Mutating a nanobody against a Thioclava sulfite reductase

The target was sulfite reductase from Thioclava, or possibly one domain of it: MARAIPAQVVSANHLIEGDAIWFTGTGWCRSIAKAQVAETPEDAQVLLAQAQSGAEAARAVSLYLAEVAITPNGPRPTHFREIYRVRSHKTHPQLHEVS

The starting binder was a nanobody of 126 residues: EVQLQASGGGLVQAGGSLRLSCAASGRISPNRGLAWFRQAPGKEREFVTAIRRGGVFNSYTDSVKGRFTISRDNAKNTVYLEMNSLKPEDTAVYYCATGKFAAIEARPEAGVYHYWGQGTQVTVSS

Numbering runs sequentially along each chain, without an antibody scheme. The binder's CDR3 loop covered most of the site. Its Phe101 lay against target Gln36, Val37, Ala38 and the helix bearing Asp43, Val46, Leu47 and Gln50. Beside it, Lys100 formed a salt bridge with target Asp43, and Ala102 paired its backbone with target Val37. Further along, CDR3 reached the target loops around Gly25 and Asn73, while Ser29 and Asn31 of CDR1 hydrogen-bonded to target Glu39.

All structures and binding changes here were computed, not measured at the bench. Each mutant was built on the best design so far, called the incumbent.

1. With N31R/I104P engineered into the binder, the target was predicted to find it a looser partner. Arg31 replaced a hydrogen bond to target Glu39 with a salt bridge, while Pro104 left target Asn73 and Gly74 for Ala33, Lys34 and Pro75. Binder Phe101 and Glu109 lost contact with target Val37 and Thr26, respectively, suggesting that the rigid proline distorted CDR3.

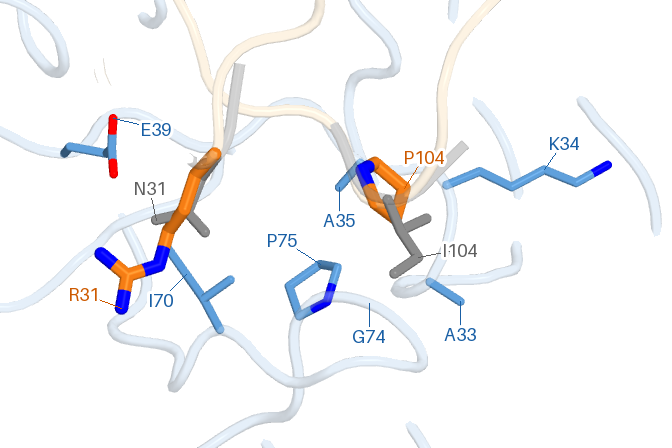
N31R/I104P near target Lys34, Glu39 and Ile70, with old side chains gray, new ones orange and target residues blue. Here and below, any dashes link polar atoms that lie close in one sampled model; the description keeps to bonds found in a majority of the models.

2. Predicted affinity after K100E/A102V stood far below the incumbent's, and the binder could not be placed reliably. Lys100 had paired with target Asp43, so a glutamate there plausibly brought like charges together. This mutant alone could not separate that effect from the valine's.

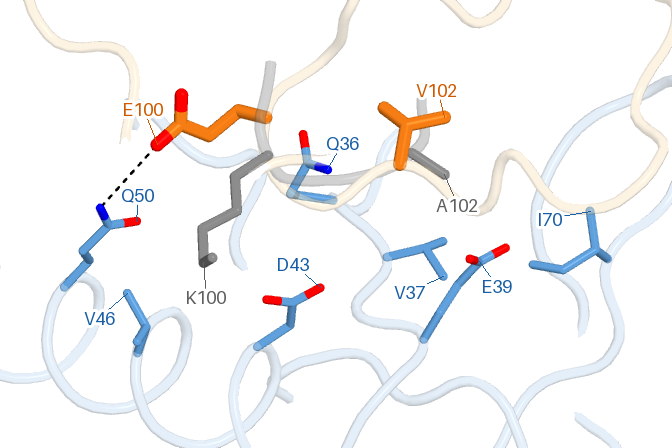
K100E/A102V beside target Val37, Glu39 and Asp43.

3. For F57W/F101L/A102Q, binding was expected to decrease sharply, and no dependable pose emerged. Binder Phe57 had only grazed target Pro72, whereas Phe101 and Ala102 were central. Leucine may have underfilled the ring's space, or glutamine crowded the backbone pairing with target Val37.

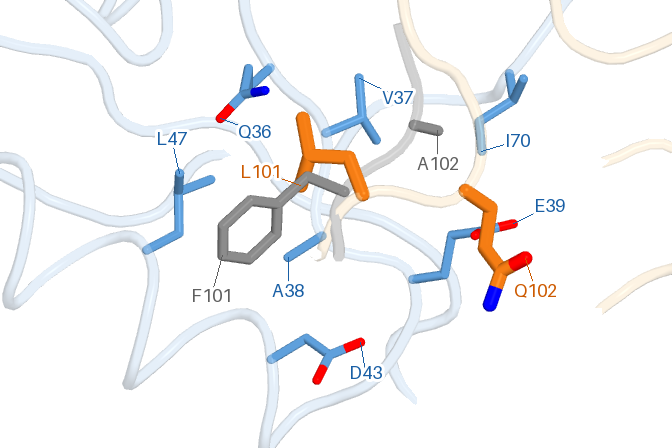
F101L/A102Q laid onto the earlier design's pose, near target Val37, Glu39 and Leu47.

4. A102N/G111T, compared with the incumbent, was predicted to reduce affinity greatly, leaving the binding arrangement uncertain. Asparagine put a polar group where Ala102 had rested against target Glu39. Threonine added bulk and restricted the backbone where Gly111 had skirted target Gly25 and Thr26. Either could have unsettled CDR3.

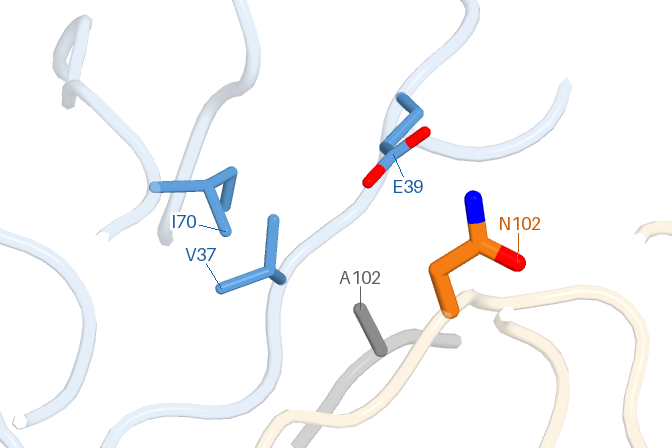
A102N with target Val37, Glu39 and Ile70.

5. Engineering in N31L/F101Y/R107E gave a far looser predicted partner, with no trustworthy placement. Leucine could not reproduce Asn31's hydrogen bond to target Glu39, nor could glutamate donate Arg107's bonds to the backbone of target Thr24 and Lys34. Tyrosine also added a hydroxyl to the central ring, so the cause remained ambiguous.

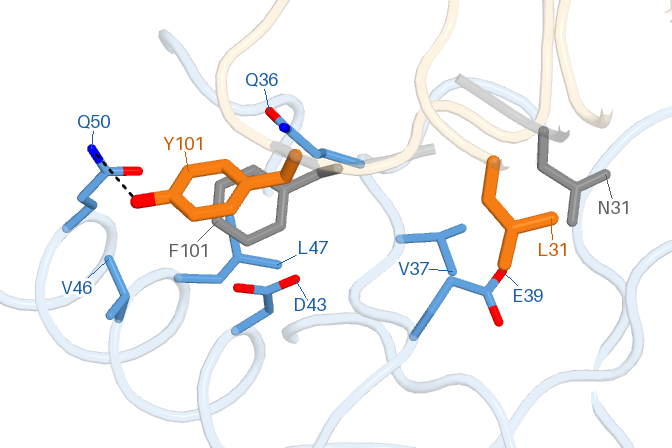
N31L/F101Y near target Glu39, Asp43 and Leu47.

6. Modelled affinity after V112L stood above the incumbent's. In CDR3, Val112 had touched target Gly25 and Gln36; the longer leucine lay against Gly25 and Thr26, and binder Arg107 gained a hydrogen bond to target Thr26. The extra reach apparently suited this loop, and V112L was carried forward.

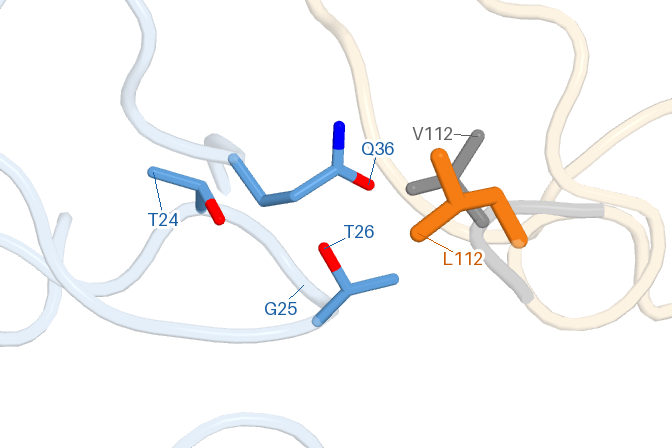
V112L beside target Gly25, Thr26 and Gln36.

7. Once F101Y/L112V was introduced, binding was expected to fall steeply, and no convincing complex formed in the prediction. Reverting position 112 made this the starting binder plus one hydroxyl. Since that binder had held a defined pose, the tyrosine hydroxyl was probably poorly tolerated in the largely nonpolar patch by target Val46 and Leu47.

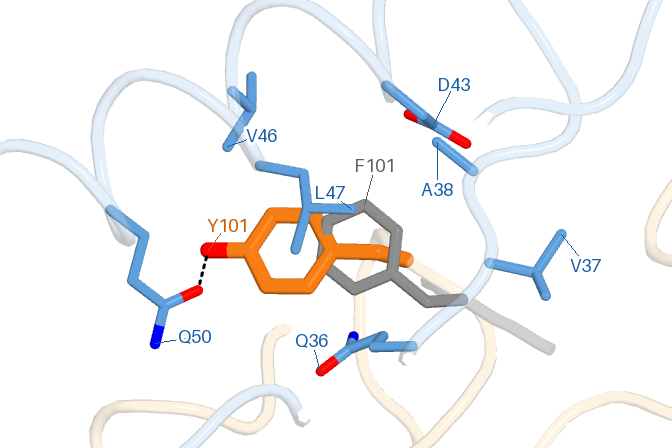
F101Y among target Val37, Asp43, Val46 and Leu47.

8. R53L/K100H/L112S was predicted to reduce affinity severely, with the binder's position unresolved. Arg53 had only brushed the target. Likelier causes were the shorter, mostly neutral histidine beside target Asp43 and the loss of Leu112's nonpolar bulk against target Gly25 and Thr26.

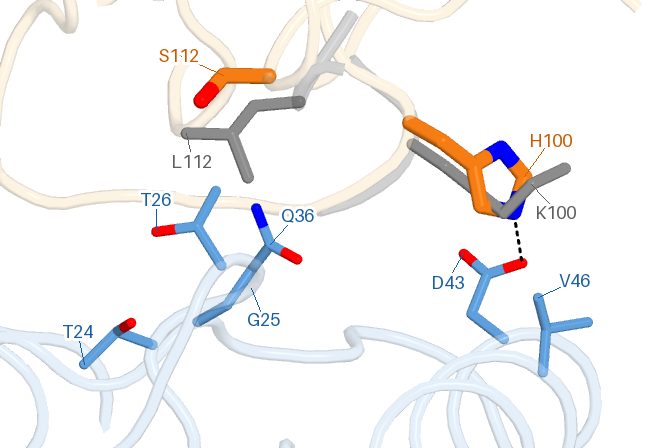
K100H/L112S with target Gly25, Thr26 and Asp43.

9. With K100R/A102V built in, the target was predicted to find the binder a tighter partner. The incumbent's Lys100 had merely touched target Asp43; arginine formed a salt bridge there and reached target Val46. Val102 kept the backbone bond to target Val37 and added contact with Ile70. Both were retained, and valine's presence here pointed to glutamate as the trouble in mutant 2.

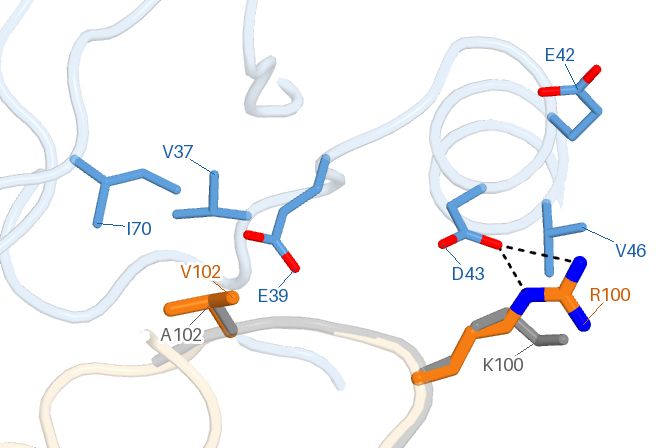
K100R/A102V near target Val37, Asp43, Val46 and Ile70.

10. Computed affinity after I104N/E105Q/L112Q stood below the incumbent's. Asn104 exchanged packing against target Asn73 and Gly74 for a hydrogen bond to the Ala35 backbone. Gln105 let go of target Lys34, Gln112 made only glancing contact, and binder Arg107 lost its bond to target Thr26. Gains elsewhere, including a salt bridge from binder Arg32 to target Asp43, evidently did not compensate.

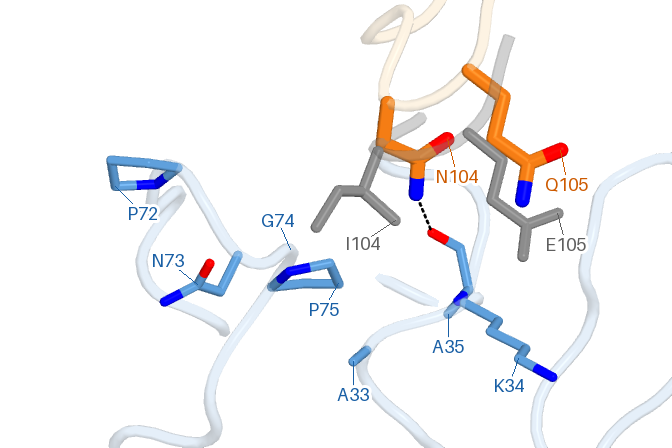
I104N/E105Q beside target Lys34, Ala35 and Asn73.

11. For E109H/L112N, binding was expected to decrease relative to the incumbent. His109 lost the glutamate's contact with target Thr26, and Asn112 scarcely reached the surface. Binder Arg107 also lost its hydrogen bonds to target Thr24 and Thr26, suggesting that its neighbours' packing had helped hold it in place.

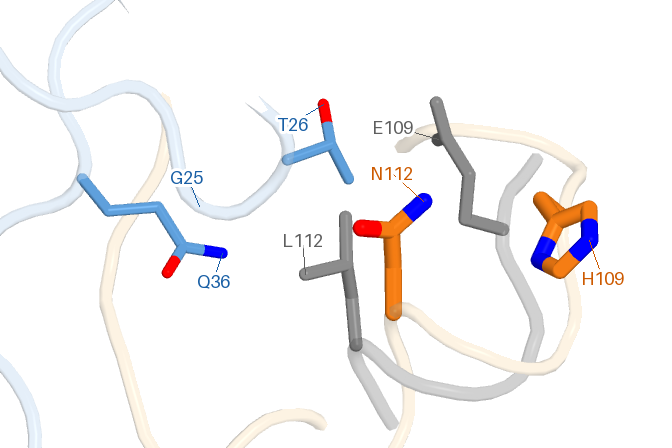
E109H/L112N near target Gly25, Thr26 and Gln36.

12. N31Y/I104L/L112A, compared with the incumbent, was predicted to reduce affinity. The pose shifted, and Tyr31 lay along target Ile70, Thr71 and Pro72 without bonding to Glu39, which paired with binder Arg32 instead. Leu104 only grazed target Lys34, Ala112 held no lasting contact, and binder Arg107 again lost target Thr26. The lost CDR3 packing probably outweighed the new contacts.

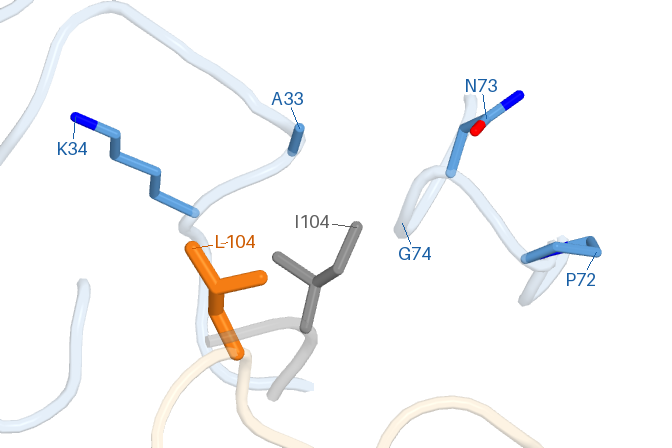
I104L with target Lys34, Asn73 and Gly74.

13. Engineering in R100W/V102E made a much looser predicted partner, with no reliable docking. Tryptophan could not supply Arg100's salt bridge to target Asp43, and Glu102 put negative charge where valine had touched target Glu39 and Ile70. Both seemed ill suited to this acidic surface.

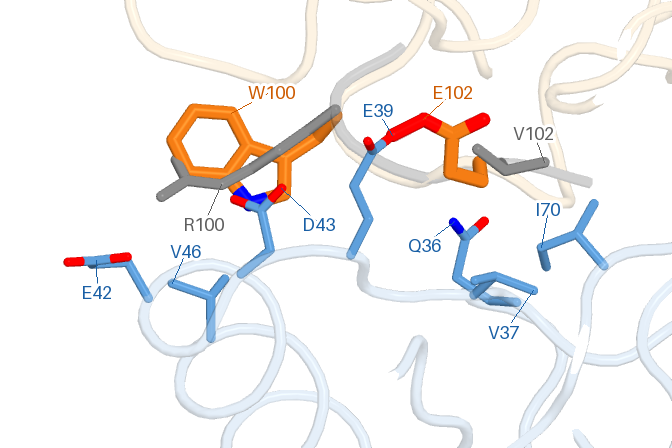
R100W/V102E beside target Glu39, Asp43 and Ile70.

14. Predicted affinity after R52T/I104R stood above the incumbent's, and both mutations were kept. Position 52 in CDR2 had no stable target contact in either design, and Arg104 lay against target Asn73 and Gly74 as isoleucine had, perhaps using its long aliphatic stem. The contacts did not explain the gain.

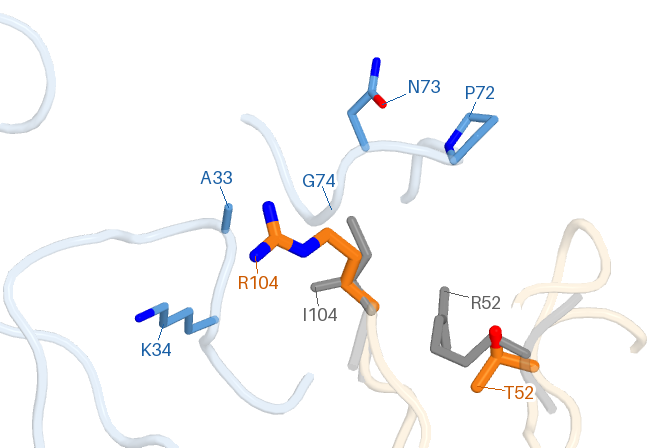
R52T/I104R near target Pro72, Asn73 and Gly74.

15. Once R32S was introduced, binding was expected to decrease. Arg32 in CDR1 had only lightly touched target Glu39, and serine made no persistent contact. So little contact was lost that longer-range attraction to the acidic patch may have been what mattered.

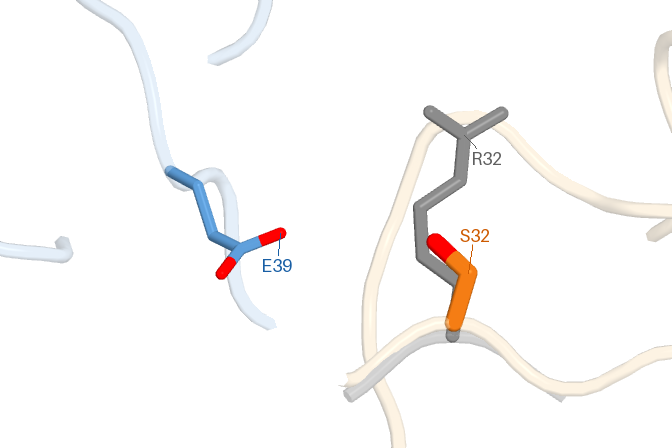
R32S with target Glu39.

16. T52N/R53G/V56D, compared with the incumbent, was predicted to enhance affinity. Asn52 stayed clear of the target, Gly53 gave up faint contact with target Ile70 through Pro72, and Asp56 just brushed Pro72. These marginal contacts offered no explanation, though CDR2's altered charge or flexibility might have helped. All three mutations were carried forward.

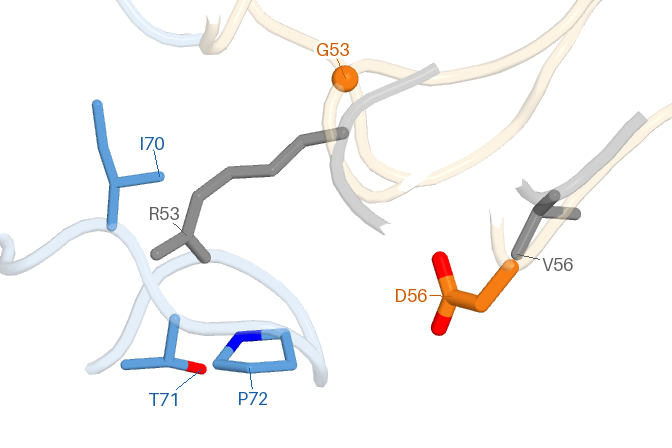
R53G/V56D beside target Ile70, Thr71 and Pro72.

17. With S29D engineered in, the target was predicted to find the binder a far looser partner. Aspartate lost serine's hydrogen bond to target Glu39, probably through charge repulsion. Binder Asn31, Arg32 and Phe101 also lost interactions with target Ile70, Glu39 and Val37, respectively. New bonds from binder Val102 to target Gln36 and binder Glu105 to target Lys34 did not offset this.

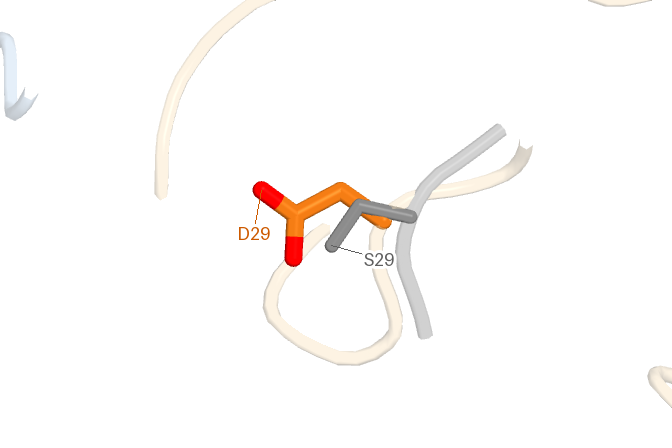
S29D, with the old binder laid onto the new pose and no target residue close enough to draw.

18. Modelled affinity after S29Y/N31A/V102A stood below the incumbent's. Tyr29 touched target Glu39 without hydrogen-bonding to it, and Ala31 lost both target Glu39 and Ile70. Ala102 preserved the backbone bond to target Val37 but shed valine's packing. Each loss could have contributed.

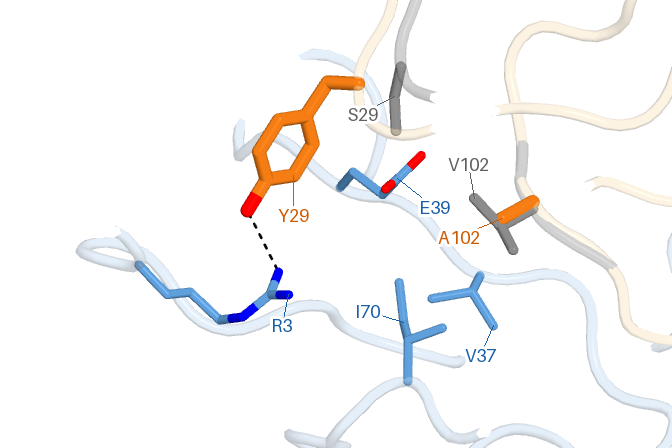
S29Y/V102A near target Val37, Glu39 and Ile70.

The best design overall was mutant 16, carrying R52N/R53G/V56D/K100R/A102V/I104R/V112L. Its interface was modelled with confidence, and its predicted binding was far better than the starting binder's.

Its sequence was: EVQLQASGGGLVQAGGSLRLSCAASGRISPNRGLAWFRQAPGKEREFVTAINGGGDFNSYTDSVKGRFTISRDNAKNTVYLEMNSLKPEDTAVYYCATGRFVAREARPEAGLYHYWGQGTQVTVSS

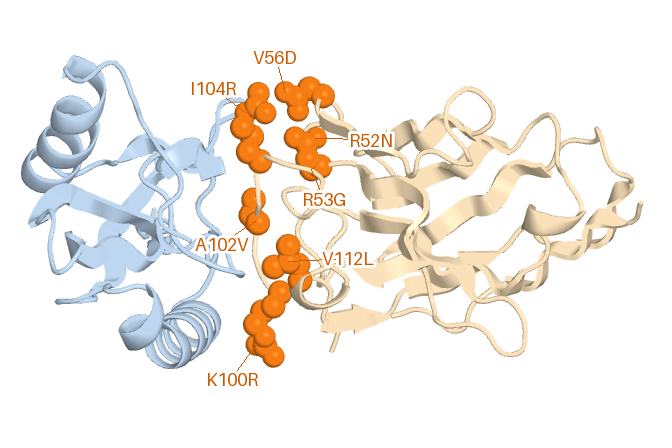
The whole final complex, with the target pale blue, the binder pale orange and side chains that differ from the start as orange spheres.

The predictions favored an interface centred on binder positions 100 to 102. Arginine at 100 reached target Asp43 and Val46, phenylalanine at 101 fitted between target Val37 and the helix, and a compact nonpolar valine at 102 touched target Ile70 while keeping its backbone bond to Val37. Around target Glu39, they favored small hydrogen-bond donors at binder positions 29 and 31, along with Arg32, which bridged to both target Glu39 and Asp43 in the final design.

At the edges, the preferred binder had leucine at 112 against target Gly25 and Thr26, arginine at 107 donating hydrogen bonds to the same loop, and isoleucine or arginine at 104 against target Asn73 and Gly74. CDR2 made little contact and had room for change. The predictions argued against acidic residues facing target Glu39 or Asp43, replacement of binder Phe101, and polar side chains at 102 or small or polar ones at 112, although most of these warnings came from mutants that changed several positions at once.